Scientist: The target is DNA polymerase III subunit epsilon from Marinobacter.

Target sequence: MSLAVIDTETTGLDTERDEILEIAILDENGDVLLNSLVRPTRHTEWPAAQRIHNISPEDVANAPTLTDLAQQIHDSVDGRTVVIYNADFDSELLKGYLGGAKEIRCCMEAYSYHQETITGEPWRRHKLVQAAYDADHDWGQDAAHRAIHDASATLTVWNWLDRQ

Starting binder: QLPPDIDDPDSFAYYNFEDMYEFFKKFFTEYFDFDEDELDLLYEQLKEYNPEEASKFFKRMFKRFLKLRKRYLRRKQ

A model of the two together, with the target as the first chain:
């Protein structure tokens, strides 16, 4: 199955107001299709989000805009199943950029269903870090909260769920 | 004090910021599994909102939660 596993970092939590600062897309083999910082057009700073992902205004000052990346994003997802850990969030921020995708799948939803099935505990959302731990993902020396590392963890979880 | 009414944005106008944050904190902790870093982000982000903006943001997140729950319930059938 041809996959495009996507993760983003953003200025905040609100898909109506916030903007993408980083995007990573991996294929089903973990090969990088896209890994780019993104220059926002409506924000000059994001101190609270910066404390989480460590992306500064200076880091993105010379990066392409999301619109500049539109063709690369399209080429990365065209004809592929898109997998995102929290698909409702990232797909809303990428509205208009994923049109060529075969479908969009939420990894967190699949993991949450699996967890309820094996534990009998009520369904709830689970963090990527928890899911990645269960799937025995090797973070190496890298911390979570950067797009490429979180996309890699999402792919690990997705493949692990497929084997369950 | 009564909790905000998700169908009435003006109901958020009667809350001070700290009470509004506690309402959001409870929701996001329970239904979105927010940790300390995400709650700090939420706190700072809500400081920028007036009550109408906060109400609209909550409605969007609540609608997203309901979509997830609806997909979950269909799968169990």

All structures and binding outcomes here are computed predictions, with nothing measured.

What does F32Y do in the first trial?

Colleague: It ties with the starting design by the score and is not kept. Either ring, at this position in the binder's first helix, rests against target R125. The added hydroxyl finds no hydrogen-bond partner on the target, so it seems to offer little.

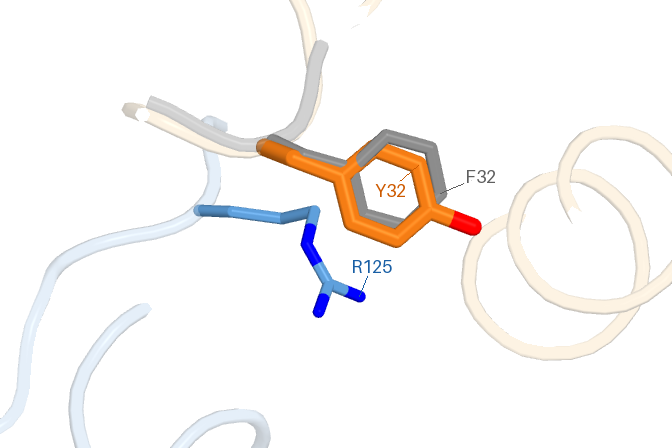
F32Y beside target R125, with the old side chain in gray, the new one in orange and target residues in blue. Each close-up shows one of several predicted models, with close polar atoms joined by dashes; the description keeps to bonds found in a majority of the models.

Scientist: How about Q45F?

Colleague: That is far inferior by the score, so Q45 stays. From the second helix, the glutamine hydrogen-bonds to target D18 and the backbone of target L13. Phenylalanine can do neither, and instead lies against target G12, L13, A48, A49 and I52, the patch that binder L41 covers. Binder F34 and L41 lose hold of target L13, and binder D37 leaves target I52. The ring probably crowds its neighbors while giving up the polar bonds.

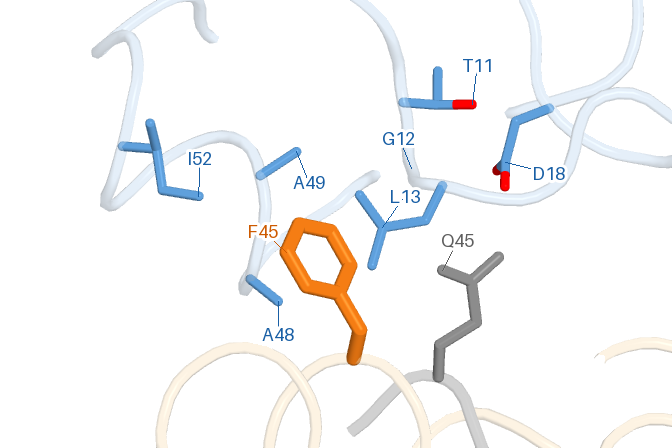
Q45F with target G12, L13, D18, A48, A49 and I52.

Scientist: What happens with R64M?

Colleague: It is superior by the score and becomes the best design so far. The arginine, in the third helix, hydrogen-bonds to target T15 and leans on target D88. Methionine gives up that bond but stays against D88 and reaches target F89. A flexible, nonpolar chain plausibly suits that aromatic neighbor. The binder also gains a backbone hydrogen bond from Y31 to target R125, while binder L68 meets R125 and binder D33 meets target K127.

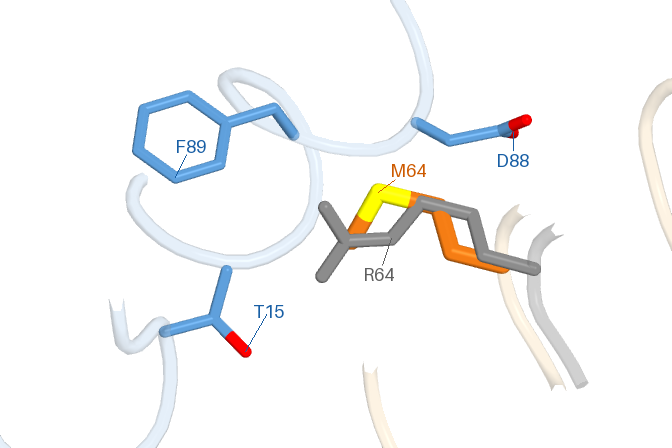
R64M with target T15, D88 and F89.

Scientist: And L41Y together with Y49R?

Colleague: By the score, the pair is far inferior to the R64M design and is dropped. Binder L41 normally nestles among target G12, L13, A48, A49 and I52, while Y49, in a binder loop, hydrogen-bonds to target D14 and lies along target R17. The variant cannot be placed on the target with confidence. Tyrosine may be too bulky for the leucine's spot, or arginine may be repelled by R17, but the two effects cannot be separated.

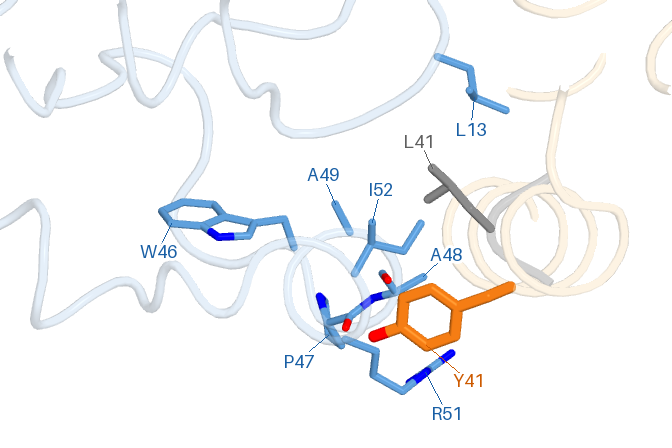
L41Y, with the variant laid onto the earlier design's pose, near target L13, A48, A49 and I52.

Scientist: How does Q45Y fare?

Colleague: It comes out far inferior by the score, and the glutamine remains. Tyrosine hydrogen-bonds to the backbone of target T11 and touches target G12, but the original bonds to target L13 and D18 disappear. So does binder Y31's bond to target R125. With both aromatic replacements faring badly, I infer that this site prefers a slimmer polar side chain.

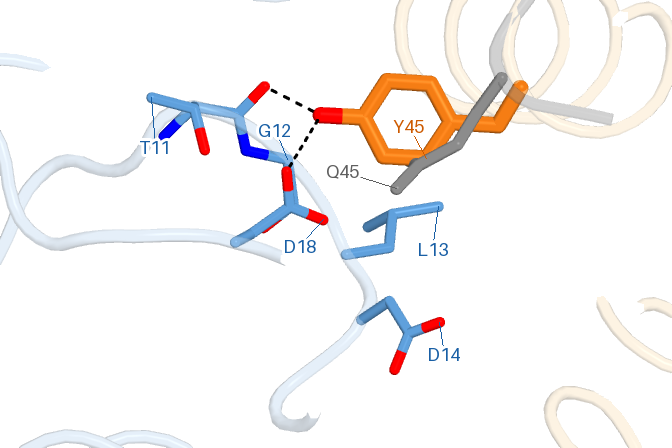
Q45Y with target T11, G12, L13 and D18.

Scientist: What about R71Q with Y72N?

Colleague: The result is far inferior by the score, so neither is adopted. In the third helix, R71 forms salt bridges with target D88 and E109, whereas the neutral glutamine only grazes E109. Binder Y72 hydrogen-bonds to target E116 and rests against both E116 and W123, and the shorter asparagine retains only W123. Losing charge and reach along this acidic surface probably hurts, though the share of each mutation is unknown.

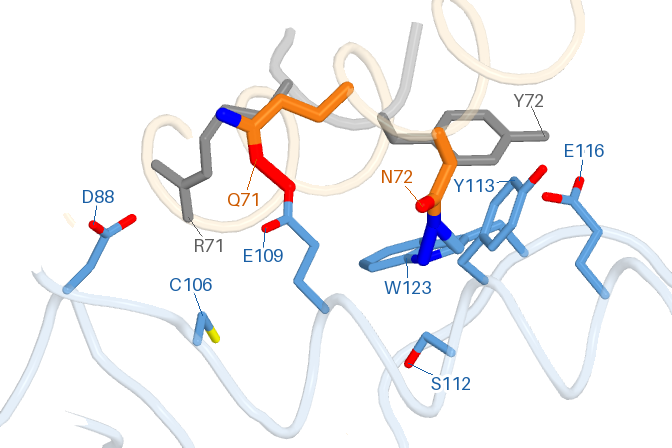
R71Q and Y72N with target D88, E109, E116 and W123.

Scientist: Where does combining M64V and K76T lead?

Colleague: To a design that is inferior by the score, so M64 and K76 stay. Valine still touches target D88 but no longer reaches target F89. Threonine, near the end of the third helix, loses the lysine's salt bridge to target E116. Binder Y31 and L68 also let go of target R125. Both new residues are short and branched near the backbone, which tends to suit helices poorly, and either could be responsible.

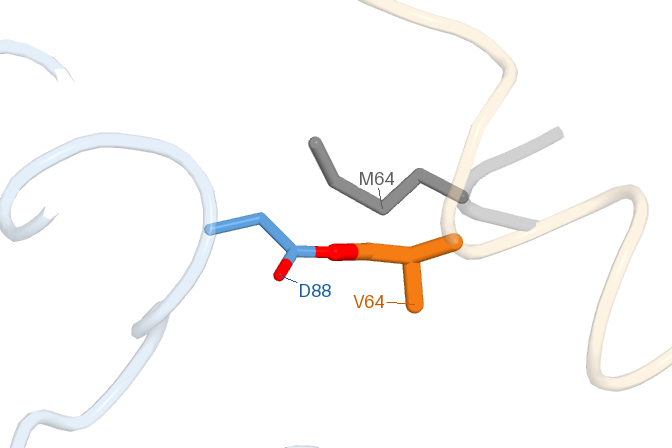
M64V near target D88, with the old binder laid onto the new pose.

Scientist: What is the effect of F34L?

Colleague: Leucine is inferior by the score and is discarded. F34 extends from the loop between the first two helices to lie against target L13. Leucine makes no lasting contact with the target, and binder M64 also slips off target F89. Being hydrophobic is apparently not enough here, and the ring's reach seems to matter.

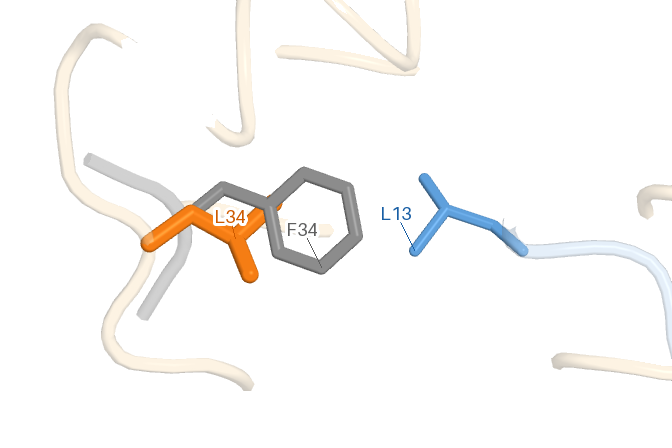
F34L beside target L13.

Scientist: Does K76R change anything?

Colleague: The two are about level by the score, and lysine is retained. Arginine only brushes target Y113 and E116, without the lysine's salt bridge to E116. That suggests this particular bridge is dispensable, at least while the position stays positive.

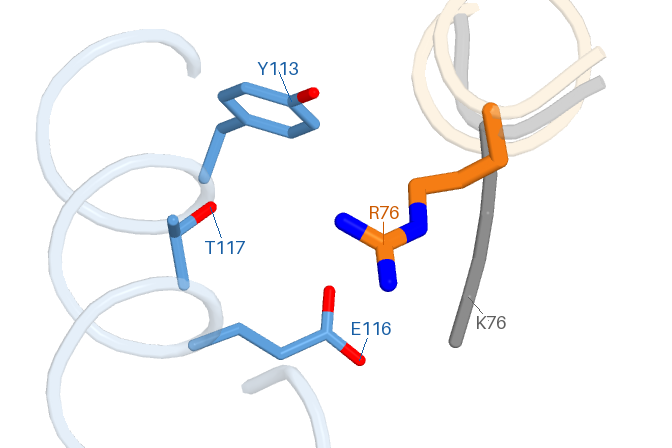
K76R with target Y113, E116 and T117.

Scientist: And R75K?

Colleague: It is roughly equal by the score, so R75 stays. Both side chains extend from the third helix to target Y113 and sit near the like charge of target R105. Lysine lacks the arginine's salt bridge to target E109, at no evident cost. Perhaps a long chain against Y113 is enough.

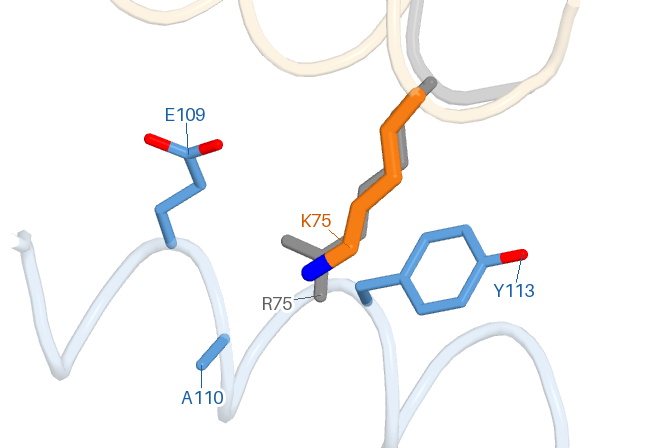
R75K with target E109, A110 and Y113.

Scientist: How do R60N and K67R do together?

Colleague: They are far inferior by the score and are left behind. In the third helix, R60 forms a salt bridge with target D14 and lies against target E16, while K67 pairs with target D88. The variant has no reliable predicted placement, so its contacts cannot be read. Removing a positive charge beside an acidic loop is the more obvious suspect, since K67R preserves charge, but neither mutation appears alone.

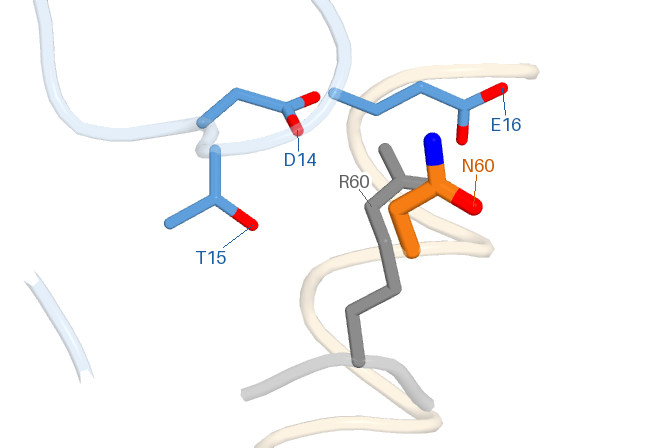
R60N, with the variant laid onto the earlier design's pose, near target D14, T15 and E16.

Scientist: What does L41V give?

Colleague: Essentially a draw by the score, and L41 is kept. Valine holds target L13 and A48 but loses G12, A49 and I52. Binder Q45's bond to target D18 and binder D35's salt bridge to target K127 also go, while binder D33 gains a backbone bond to K127. A smaller nonpolar residue seems sufficient at 41, and losing the D18 bond is probably not the whole explanation for the aromatic results at 45.

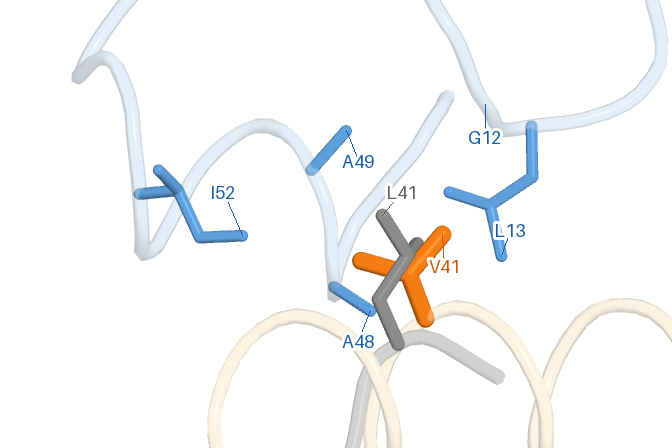
L41V with target G12, L13, A48, A49 and I52.

Scientist: What comes of I6V with L68E?

Colleague: This pair is superior by the score and joins R64M in the best design so far. Position 6, in an early binder loop, has no stable target contact with either residue. In the third helix, L68 lies against target E109, W123 and R125. Glutamate keeps W123 and forms a salt bridge with R125, although it comes near the like charge of target D88. Binder M64 loses target F89, and at target K127, binder D33 gains a backbone bond while binder D35 loses its salt bridge. The new charge pair with R125 is the likeliest benefit, but a contribution from I6V cannot be excluded.

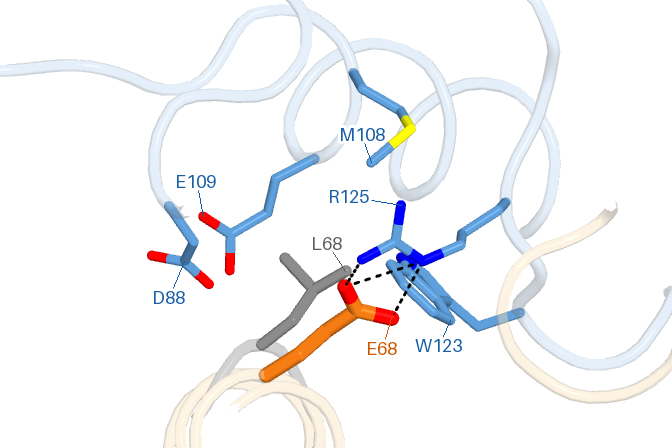
L68E with target D88, E109, W123 and R125.

Scientist: How does E38L compare with that design?

Colleague: There is little between them by the score, so E38 remains. Leucine gives up a salt bridge from the second helix to target K127 and only skims target L13 and I52. Binder D33 picks up a salt bridge to K127, which may compensate.

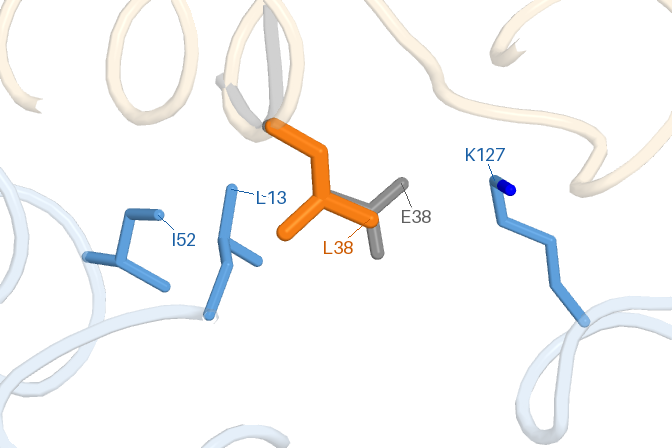
E38L with target L13, I52 and K127.

Scientist: What about D40N and A54I?

Colleague: They leave things about even by the score and are not carried forward. Neither original residue holds the target steadily in the best design so far. N40, in the second helix, just grazes target R51, and I54, in the third, makes no lasting contact. Binder F57 loses its contact with target L13 without an apparent penalty.

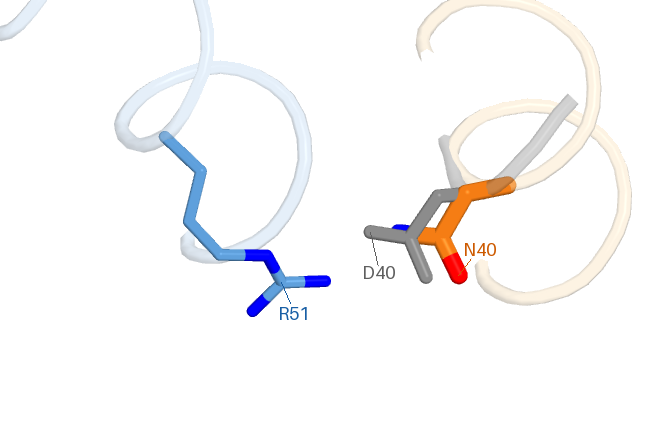
D40N beside target R51.

Scientist: What does R69Y do?

Colleague: By the score it is far inferior, so arginine stays. R69, in the third helix, has no persistent target contact, and tyrosine scarcely reaches target W123. Binder Y31 loses its bond to target R125 and binder D33 rearranges around target K127, but these shifts do not explain so large a drop.

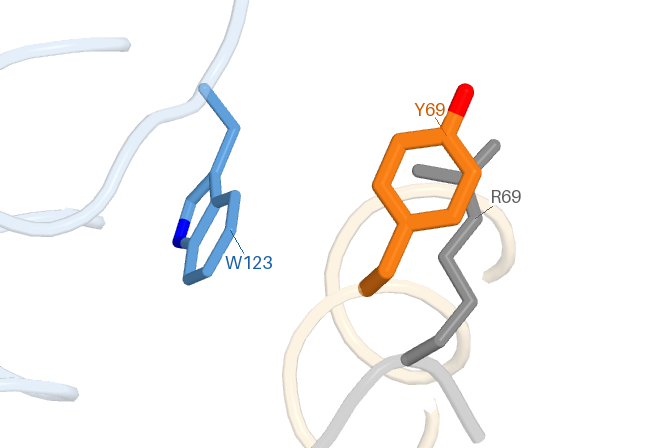
R69Y beside target W123.

Scientist: And E30K with Y72V?

Colleague: That combination is far inferior by the score and is set aside. In the first helix, E30 has no steady partner on the target, and lysine brings a positive charge just within reach of target R124. Valine at 72 loses the tyrosine's hydrogen bond to target E116 and its contacts with E116 and W123. Binder R75 also leaves target Y113. Both variants that shorten Y72 fare badly, which suggests the tyrosine matters, though each carries a second mutation.

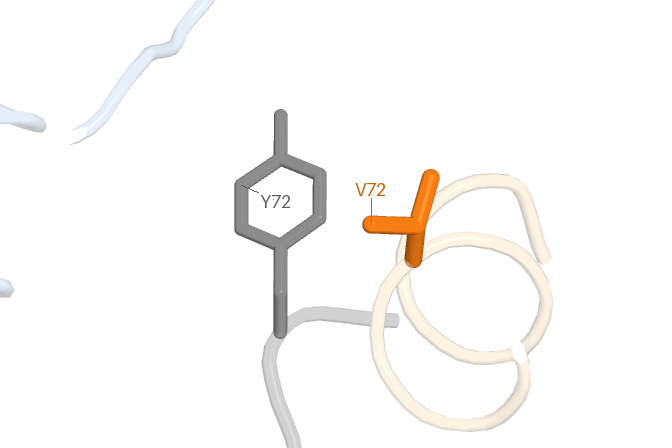
Y72V, with the old binder laid onto the new pose and no target residue close enough to be drawn.

Scientist: Which design is best overall?

Colleague: The one carrying I6V, R64M and L68E. It is superior to the start by the score, and its interface is predicted with confidence.

Final binder: QLPPDVDDPDSFAYYNFEDMYEFFKKFFTEYFDFDEDELDLLYEQLKEYNPEEASKFFKRMFKMFLKERKRYLRRKQ

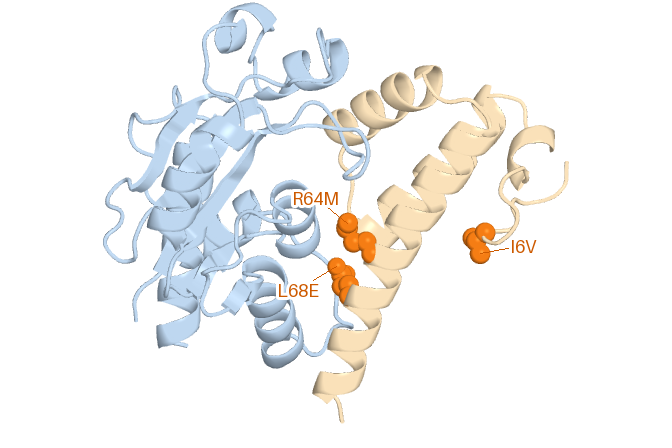
The final complex, with the target in pale blue, the binder in pale orange and side chains that differ from the start as orange spheres.

Scientist: So what does this target want from a binder?

Colleague: Around target L13, the predictions favor phenylalanine at binder position 34, a modest nonpolar residue at 41 and glutamine at 45. Near target D88, they prefer methionine to arginine at 64.

Mutations made in pairs give less certain support to the rest: positive binder residues at 60, facing target D14, and at 71, facing target D88 and E109; tyrosine at 49, by target D14 and R17, and at 72, by target E116 and W123; and glutamate at 68, facing target R125. Binder positions 32, 38, 75 and 76 each tolerate the one replacement tried.

The predictions argue against aromatic rings at 45, leucine at 34 and tyrosine at 69. More tentatively, they discourage extra bulk at 41, neutral residues at 60 or 71, and a short side chain at 72.